Scientist: The target is an Lcl C-terminal domain-containing protein from bacteria: MKTILLALLCTLGPLSNASAQTCQSDTIVASTPTERFTDHEDGTVTDTGTGLTWKVCSEGQSYNVSGGGCDSAAATYPWQGALQQAAAVNVASFAGQSDWRLPNQKELNSIIERQCIDPAINLEVFPSTPSDSFRTASPYAGSTDSAWLVYFYNGYGFPYGNSYYYFVRLVRGGQ

The starting binder is a nanobody, numbered sequentially along its chain: DVQLQASGGGSVQAGGSLRLSCVASQNISSFFAMGWYRQVPGSQRERVALIFGDIIRYAGSVEGRFTISRDNAKNSIYLQMNNLKPEDSAVYYCRAMGSGDYWGQGTQVTVSS

Backbone model:
């Protein structure tokens, strides 16, 4: 009888960048489980836990209606540029809405996925999210030229200068 | 204000090695993250290696060839780059994140075939 040797060749090539995210699902409960979000299939999701509606893609990316992903590289903005980008999105009536805005720090923290790093976000809900710092609308009390950022590698908040360039995710709704 | 000074770039043949150094003007234990990034003209800066606490991450294109390390006594991080390829040619920047987000001036790495 001939023995069939089944060699399982796992090519781990490009998975390292896409699967660089590390999640501790065995020991940490998901803080943003996918079922918490209603996907509108128009490039927006509503977080049923907060009542906030988020753009699926980071600014500079394009929502792929047929595939549901985010195409192109995300762009970065100085603080004033982030506010202007929200205004431009509202002029364009993205998803039929005109009340898009830069989130405050508390709102942006609400989509941190605590069981994951690199990035610390639910990639099923927010695909192609850069694993780096995102702008908030929250000013830093220690300097008039600084605002809070969220480092989406791990969700750490830190303040820095408004003239520097960071990623943006827009939000609407809430109270 | 924090200053980062990167050095150790240069020209090497493919298959060669270089070691980059980055010296901070303050105690590097105060940073929650440090790392190396690289940029070719016309492209976005890409993360090459990151230290966050005890966690080290590499870009897939350099894993197994590059090693990031730190020396708290010298307020320095290093990037040992082995088996260099022409596609590793770029300006390399060090970065430190703590009370702010600080970048060194770049050091050029050129790998010729």
């Amino acid at each position: 009888m001939k023995t069939i040797l089944l060699a399982l060749l796992c090519t781990l090539g490009p998975l390292s960048n896409a699967s660089a995210q590390t999640c501790q699902s065995d020991t940490i409960v998901a803080s943003t489980p996918t079922e918490r979000f209603t996907d509108h299939e128009d490039g927006t999701v509503t977080d049923t836990g907060t009542g906030l509606t988020w753009k699926v893609c980071s600014e500079g990316q394009s929502y792929n209606v047929s595939g549901g992903g985010c195409d192109s590289a995300a762009a970065t903005y100085p603080w004033q540029g982030a506010l202007q980008q929200a205004a431009a999105v509202n002029v364009a009536s993205f998803a039929g809405q005109s009340d898009w805005r830069l989130p405050n720090q508390k709102e942006l923290n609400s989509i941190i996925e605590r069981q994951c790093i690199d990035p610390a976000i639910n990639l099923e809900v927010f695909p192609s999210t850069p694993s780096d710092s995102f702008r908030t609308a929250s000013p830093y009390a220690g300097s008039t030229d600084s605002a809070w950022l969220v480092y989406f590698y791990n969700g750490y908040g830190f303040p820095y200068g408004n003239s520097y360039y960071y990623f943006v995710r827009l939000v609407r709704g809430g109270q | 204000d924090v200053q980062l000074q990167a050095s150790g770039g240069g020209s090497v043949q493919a298959g060669g090695s270089l070691r980059l150094s980055c010296v901070a003007s303050q105690n590097i234990s105060s940073f929650f993250a440090m790392g190396w990034y690289r940029q070719v003209p016309g492209s976005q800066r890409e993360r090459v290696a990151l230290i966050f606490g005890d966690i080290i991450r590499y870009a897939g294109s350099v894993e197994g060839r590059f090693t990031i390390s730190r020396d708290n006594a010298k307020n320095s991080i290093y990037l040992q780059m082995n088996n260099l390829k022409p596609e590793d040619s770029a300006v390399y920047y060090c970065r430190a994140m703590g009370s702010g987000d600080y970048w060194g001036q770049g050091t050029q790495v050129t790998v010729s075939s």

How does it sit?

Colleague: Every structure and outcome here is a computed prediction, with no assay behind it. The nanobody covers a tyrosine-rich patch of strands and loops. Its CDR1 residue Phe32 rests on target Tyr151, Tyr156 and Phe158, CDR2 gathers around target Tyr153, and CDR3 reaches target Tyr160 and Tyr166. Binder Arg47, in the framework, and Arg95, in CDR3, form salt bridges with target Asp118 and Asp132, respectively. The best design so far is our reference, and each trial builds on it.

Scientist: Binder Met34 in CDR1 has no lasting target contact, and Ser99 in CDR3 grazes target Pro159. Is p.Met34Ile/p.Ser99Thr predicted to bind better, worse or the same?

Colleague: Far better, and it becomes the reference. Neither new residue holds a contact, though binder Phe52 now reaches target Tyr151. These beta-branched side chains may steady the loops, but neither can be credited alone.

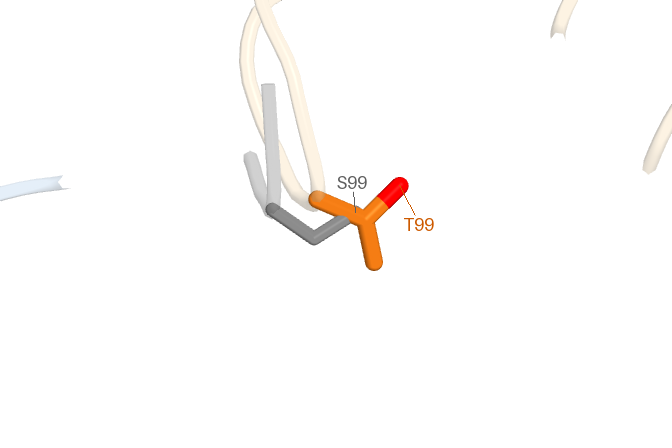
The p.Ser99Thr edit, with old side chain gray and new orange; target residues, blue in these close-ups, are too distant to appear. Throughout, dashed lines are the polar contacts of just the one model drawn; the discussion ignores those that don't recur across predictions.

Scientist: In CDR3, Gly100 brushes target Tyr160 and Tyr102 packs against it. After p.Gly100Ile/p.Tyr102Ser, is predicted binding more or less avid?

Colleague: Much less avid, it seems. Ile100 packs on Tyr160, but Ser102 hardly reaches it, and binder Phe32 loses target Phe158. Losing the ring, crowding the loop, or both could be responsible.

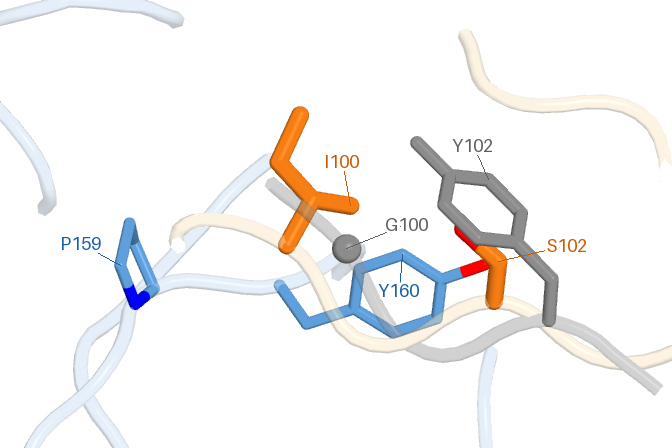
The p.Gly100Ile/p.Tyr102Ser edits beside target Pro159 and Tyr160.

Scientist: Leu50 in CDR2 lies against target Tyr153. Before I order p.Leu50Val, is it expected to hurt binding?

Colleague: Yes, predicted binding suffers badly. Val50 still touches Tyr153, but binder Arg57 loses its hydrogen bonds to target Ala20 and Thr22, despite new ones from binder Arg47 to target Ser131. The shorter side chain probably seats CDR2 differently.

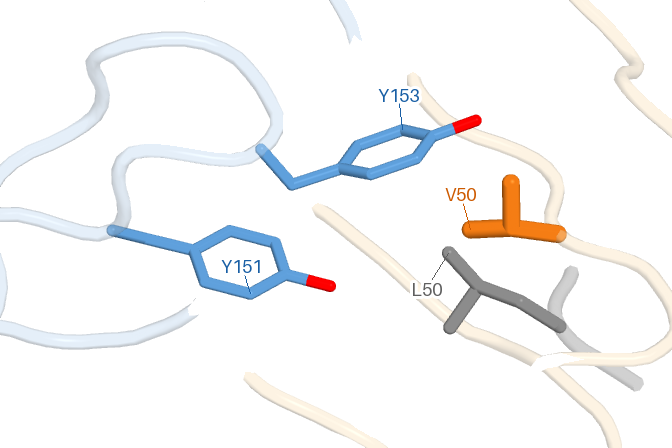
The p.Leu50Val edit beside target Tyr151 and Tyr153.

Scientist: In CDR3, Arg95 pairs with target Asp132, while Asp101 packs against and hydrogen-bonds to target Tyr160 and Tyr166. Hypothetically, would p.Arg95Lys/p.Asp101Met make binding worse or better?

Colleague: Far worse in the prediction, with no dependable pose. Lysine keeps the charge but lacks arginine's broad bonding group, and methionine has no carboxylate. Either could matter.

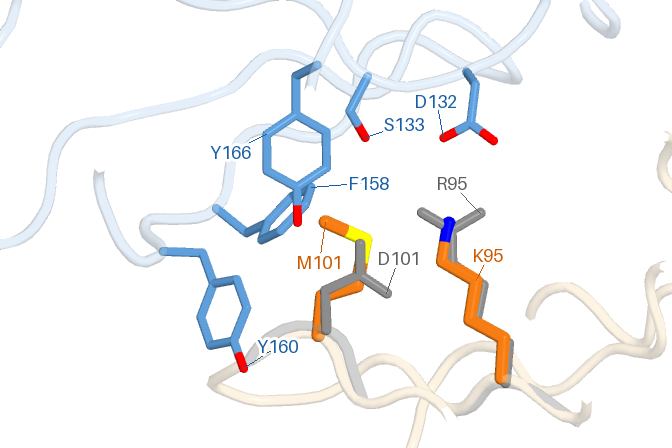
The p.Arg95Lys/p.Asp101Met edits, overlaid on the reference pose near target Asp132, Tyr160 and Tyr166.

Scientist: Binder Phe32 sits on target Tyr151, Tyr156 and Phe158, and Asp101 bonds to target Tyr160 and Tyr166. Does p.Phe32Trp/p.Asp101Asn help or hurt?

Colleague: It hurts predicted binding greatly, leaving the placement uncertain. Tryptophan may be too bulky for that aromatic cluster, or neutral asparagine may be a poor substitute for aspartate.

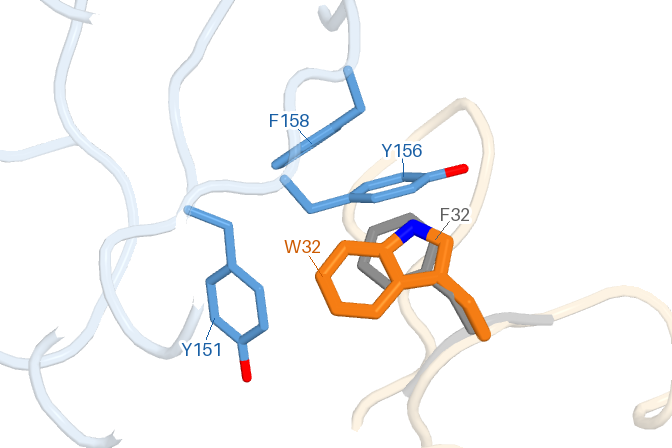
The p.Phe32Trp edit, overlaid on the reference pose with target Tyr151, Tyr156 and Phe158.

Scientist: Back to binder Gly100 and Tyr102, both beside target Tyr160. Is p.Gly100Ala/p.Tyr102Phe better than the reference, worse or the same?

Colleague: Far worse, as computed, and no reliable pose emerges. Adding a methyl group and removing a hydroxyl look like modest edits, so this end of CDR3 may have little tolerance.

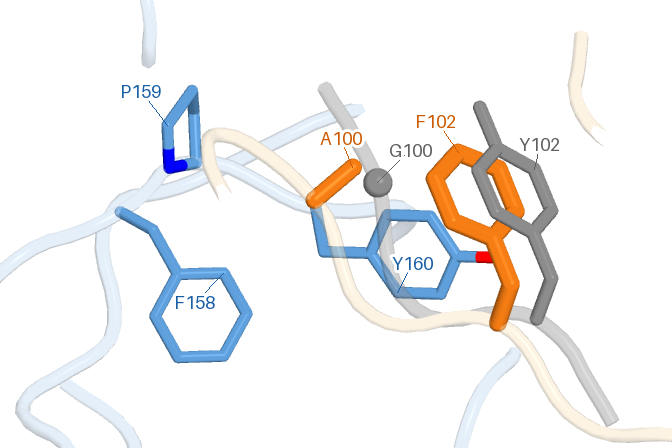
The p.Gly100Ala/p.Tyr102Phe edits near target Phe158, Pro159 and Tyr160.

Scientist: And p.Gly100Leu alone, replacing the glycine that skims target Tyr160? More or less avid?

Colleague: Much less avid in the prediction, again without a trustworthy pose. This isolates position 100. Glycine may permit a backbone turn or a close approach that side chains obstruct, which would also fit the isoleucine and alanine variants.

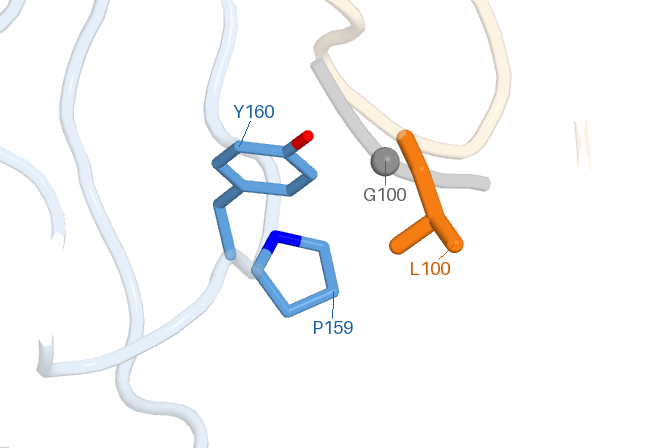
The p.Gly100Leu edit beside target Pro159 and Tyr160.

Scientist: Binder Asp101 bonds to target Tyr160 through the backbone, and also to target Tyr166. Before p.Asp101Phe goes on the order sheet, does it hurt?

Colleague: Yes, severely, by prediction, and the binder finds no settled position. A ring might seem suited to neighboring tyrosines, but this spot probably needs a compact hydrogen-bond acceptor.

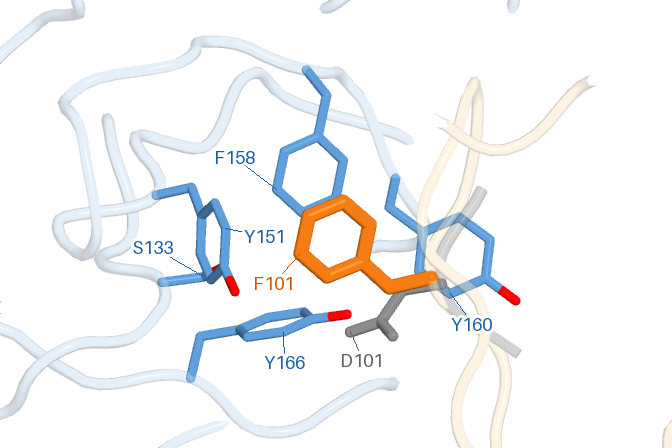
The p.Asp101Phe edit, overlaid on the reference pose near target Phe158, Tyr160 and Tyr166.

Scientist: Suppose we make p.Phe32Tyr/p.Asp101Val, changing the ring on target Tyr151, Tyr156 and Phe158 and the acid at target Tyr160 and Tyr166. Worse or better?

Colleague: Far worse is the prediction, with no credible pose. Valine cannot hydrogen-bond through its side chain, which may be explanation enough, so tyrosine at 32 remains an open question.

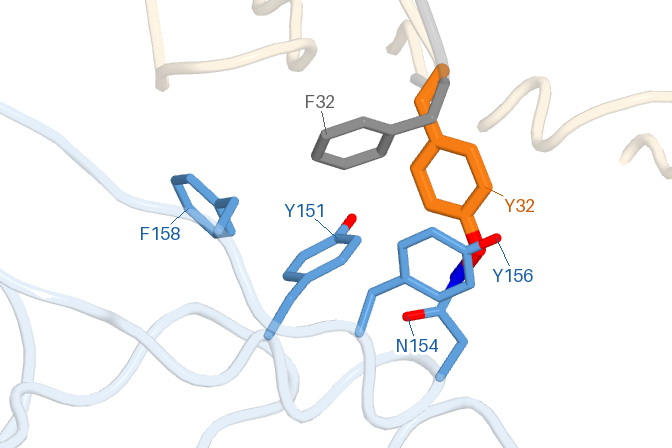
The p.Phe32Tyr edit among target Tyr151, Asn154, Tyr156 and Phe158.

Scientist: Ile55 in CDR2 now only grazes target Ile117 and Tyr153. Does p.Ile55Asp help or hurt?

Colleague: It helps predicted binding, and becomes the reference. Asp55 makes just glancing contact with Tyr153, while binder Phe52 gains target Tyr156. A charged group may suit this rim position better than a poorly buried hydrophobic one.

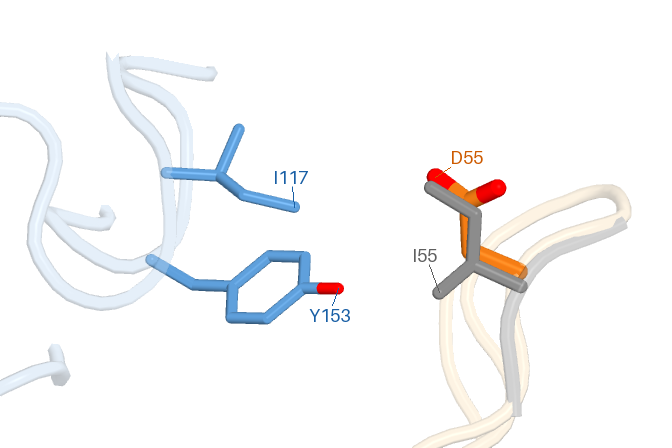
The p.Ile55Asp edit near target Ile117 and Tyr153.

Scientist: Neither Ile28 nor Ile34 in CDR1 keeps contact with the target. Is p.Ile28Val/p.Ile34Met better, worse or the same?

Colleague: Worse, as modelled. The new residues also stay clear, so contacts don't explain it. Restoring Met34 partly reverses the first trial, which hints that isoleucine supports the loop, but Val28 could equally be the cause.

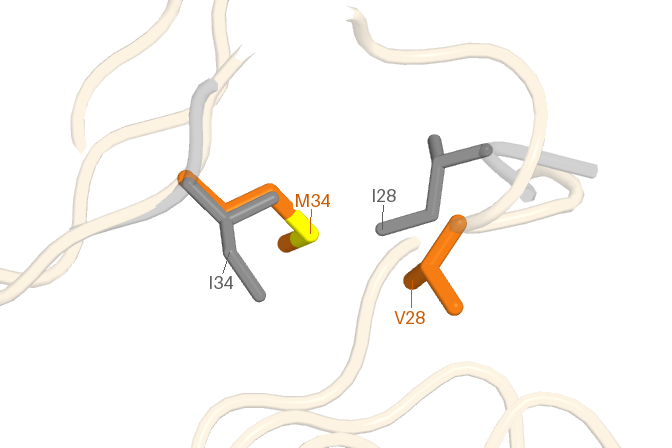
The p.Ile28Val/p.Ile34Met edits, with no target residue near enough to show.

Scientist: Phe52 in CDR2 packs against target Tyr151, Tyr153, Asn154 and Tyr156. After p.Phe52Val, does the binder hold more or less avidly?

Colleague: More avidly, the prediction suggests, so this is the new reference. Val52 keeps only Tyr153, but binder Ala33 now meets target Tyr151, and binder Arg57 gains a hydrogen bond to Tyr153. Removing the ring may let its neighbors settle closer, so a residue with many contacts isn't necessarily the best fit.

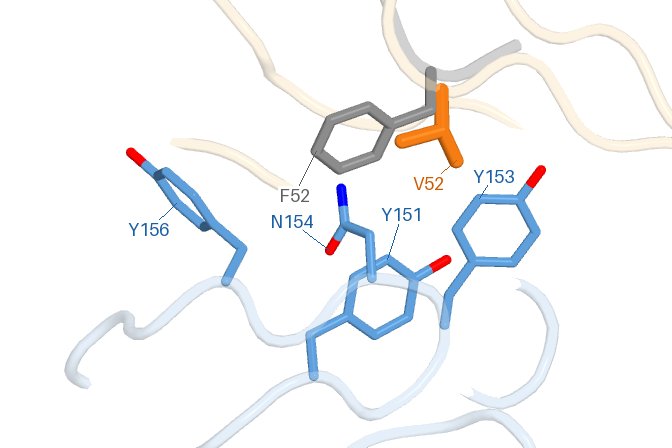
The p.Phe52Val edit with target Tyr151, Tyr153, Asn154 and Tyr156.

Scientist: Binder Asp101 engages target Tyr160 and Tyr166, and Tyr102 leans on Tyr160. Before I order p.Asp101Gly/p.Tyr102Phe, would it hurt?

Colleague: Yes, expected binding drops sharply, and the pose shifts. Gly101 makes only a backbone hydrogen bond to Tyr166, Phe102 packs on target Tyr160 and Tyr164, and binder Met97 trades target Tyr151 for Tyr160. Asp101 may hold the loop in register, though the two edits can't be separated.

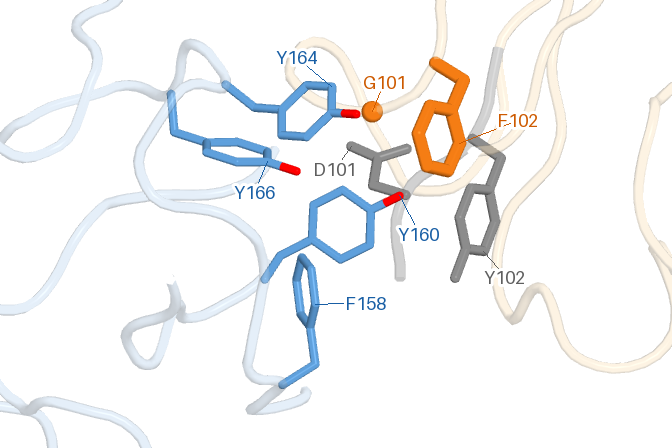
The p.Asp101Gly/p.Tyr102Phe edits near target Phe158, Tyr160, Tyr164 and Tyr166.

Scientist: Arg57 in CDR2 hydrogen-bonds to target Thr22, Tyr153 and the Ala20 backbone, while Phe32 rests on target Tyr151, Tyr156 and Phe158. Would p.Phe32Ile/p.Arg57Met make things worse or better?

Colleague: Far worse, computationally. Ile32 no longer reaches Phe158, and Met57 loses those hydrogen bonds and merely brushes target Asp118. Both losses plausibly contribute.

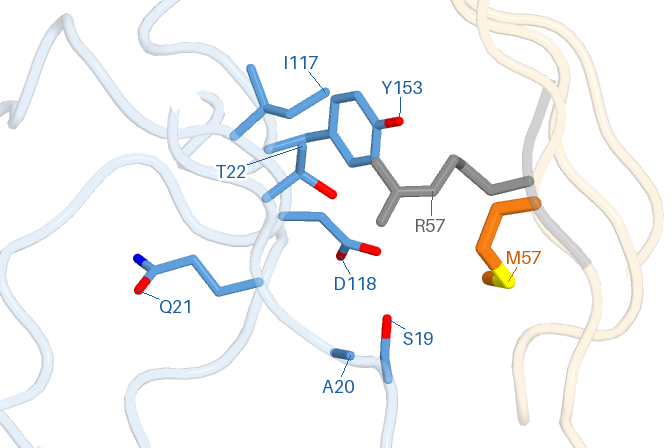
The p.Arg57Met edit near target Ala20, Thr22, Asp118 and Tyr153.

Scientist: Returning to binder Leu50, on target Tyr153, does p.Leu50Phe help or hurt?

Colleague: It hurts predicted binding. Phe50 touches target Tyr151 as well as Tyr153, but binder Arg57 loses its hydrogen bond to Tyr153. Since smaller valine also fared poorly, leucine seems the best size match of those tried.

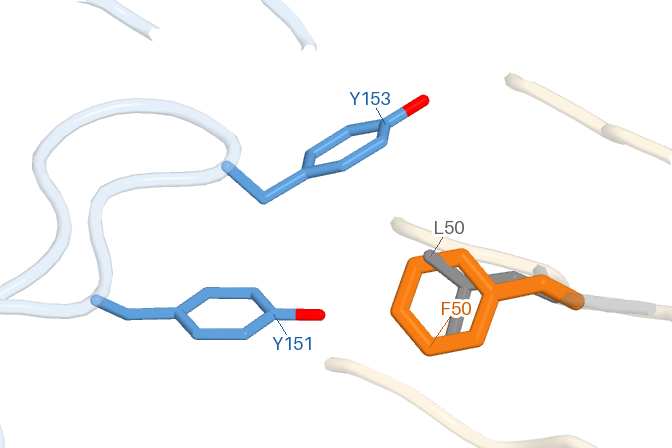
The p.Leu50Phe edit against target Tyr151 and Tyr153.

Scientist: Binder Asp55 lightly touches target Ile117 and Tyr153. How does p.Asp55Glu compare with the reference: better, worse or the same?

Colleague: About the same in the prediction, so Asp55 stays. The longer Glu55 packs on Ile117, while binder Arg57 loses its hydrogen bond to Tyr153. Those changes may offset each other, and either acid appears acceptable here.

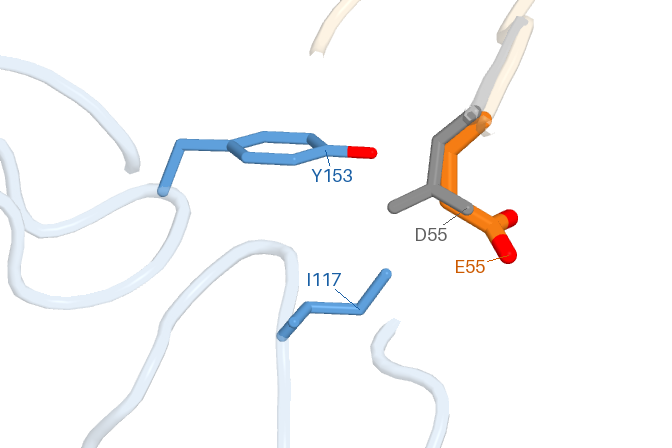
The p.Asp55Glu edit near target Ile117 and Tyr153.

Scientist: Binder Arg57 packs on target Tyr153 besides bonding to it and to target Ala20 and Thr22. After p.Arg57Leu, is binding more or less avid?

Colleague: Far less avid, as predicted. Leu57 retains the packing but none of the hydrogen bonds. That suggests arginine's long reach and polar tip matter more than hydrophobic contact, consistent with the methionine variant.

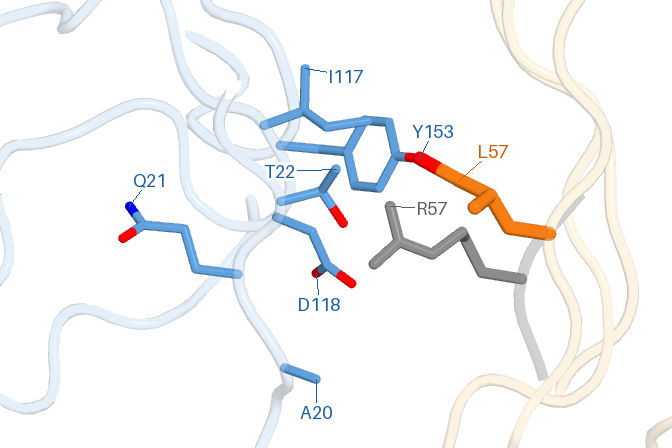
The p.Arg57Leu edit near target Ala20, Thr22 and Tyr153.

Scientist: Phe32 and CDR3's Met97 both press on target Tyr151 and Phe158, and Phe32 also on Tyr156. Before I add p.Phe32Val/p.Met97Ser to the order, does it hurt?

Colleague: Yes, predicted binding suffers greatly, and no convincing pose remains. Shrinking both side chains probably leaves those target rings poorly covered, though each edit's share is unknown.

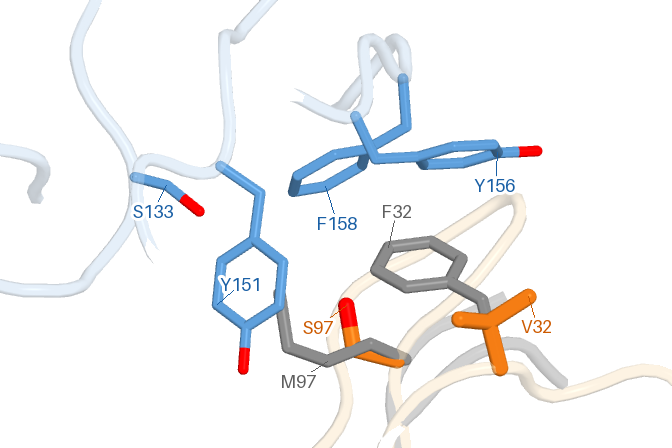
The p.Phe32Val/p.Met97Ser edits, overlaid on the reference pose with target Tyr151, Tyr156 and Phe158.

Scientist: Which design comes out best overall?

Colleague: The one carrying p.Met34Ile/p.Phe52Val/p.Ile55Asp/p.Ser99Thr. It is predicted to bind far better than the start, with a confidently modelled interface. Its sequence is: DVQLQASGGGSVQAGGSLRLSCVASQNISSFFAIGWYRQVPGSQRERVALIVGDDIRYAGSVEGRFTISRDNAKNSIYLQMNNLKPEDSAVYYCRAMGTGDYWGQGTQVTVSS

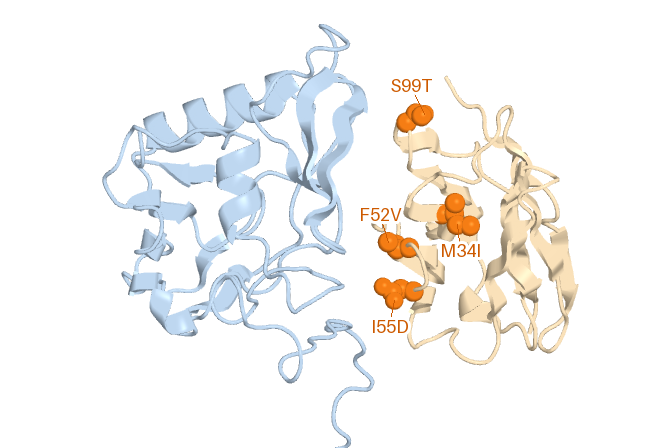
The final complex, with target pale blue, binder pale orange and side chains that differ from the start as orange spheres.

Scientist: So what does this target want from a binder?

Colleague: The predictions favor hydrophobic cover for its aromatic patch, bordered by polar anchors. Binder Phe32 and Met97 cover target Tyr151 and Phe158, and Tyr102 rests on target Tyr160, although none was edited alone. Around target Tyr153, they favor medium-sized leucine at 50, small valine at 52, and arginine at 57 bonding across to target Ala20 and Thr22. In CDR3, single edits support keeping Gly100 and Asp101, the latter bonding to target Tyr160 and Tyr166.

The salt bridges from binder Arg47 and Arg95 to target Asp118 and Asp132 persist, though their individual worth is untested. An acid suits the rim at 55, and Ile34 with Thr99 is favored as a pair, probably indirectly. The predictions argue against adding a side chain at 100, resizing Leu50, or swapping Arg57 or Asp101 for hydrophobic residues, even where a swap preserves or adds packing.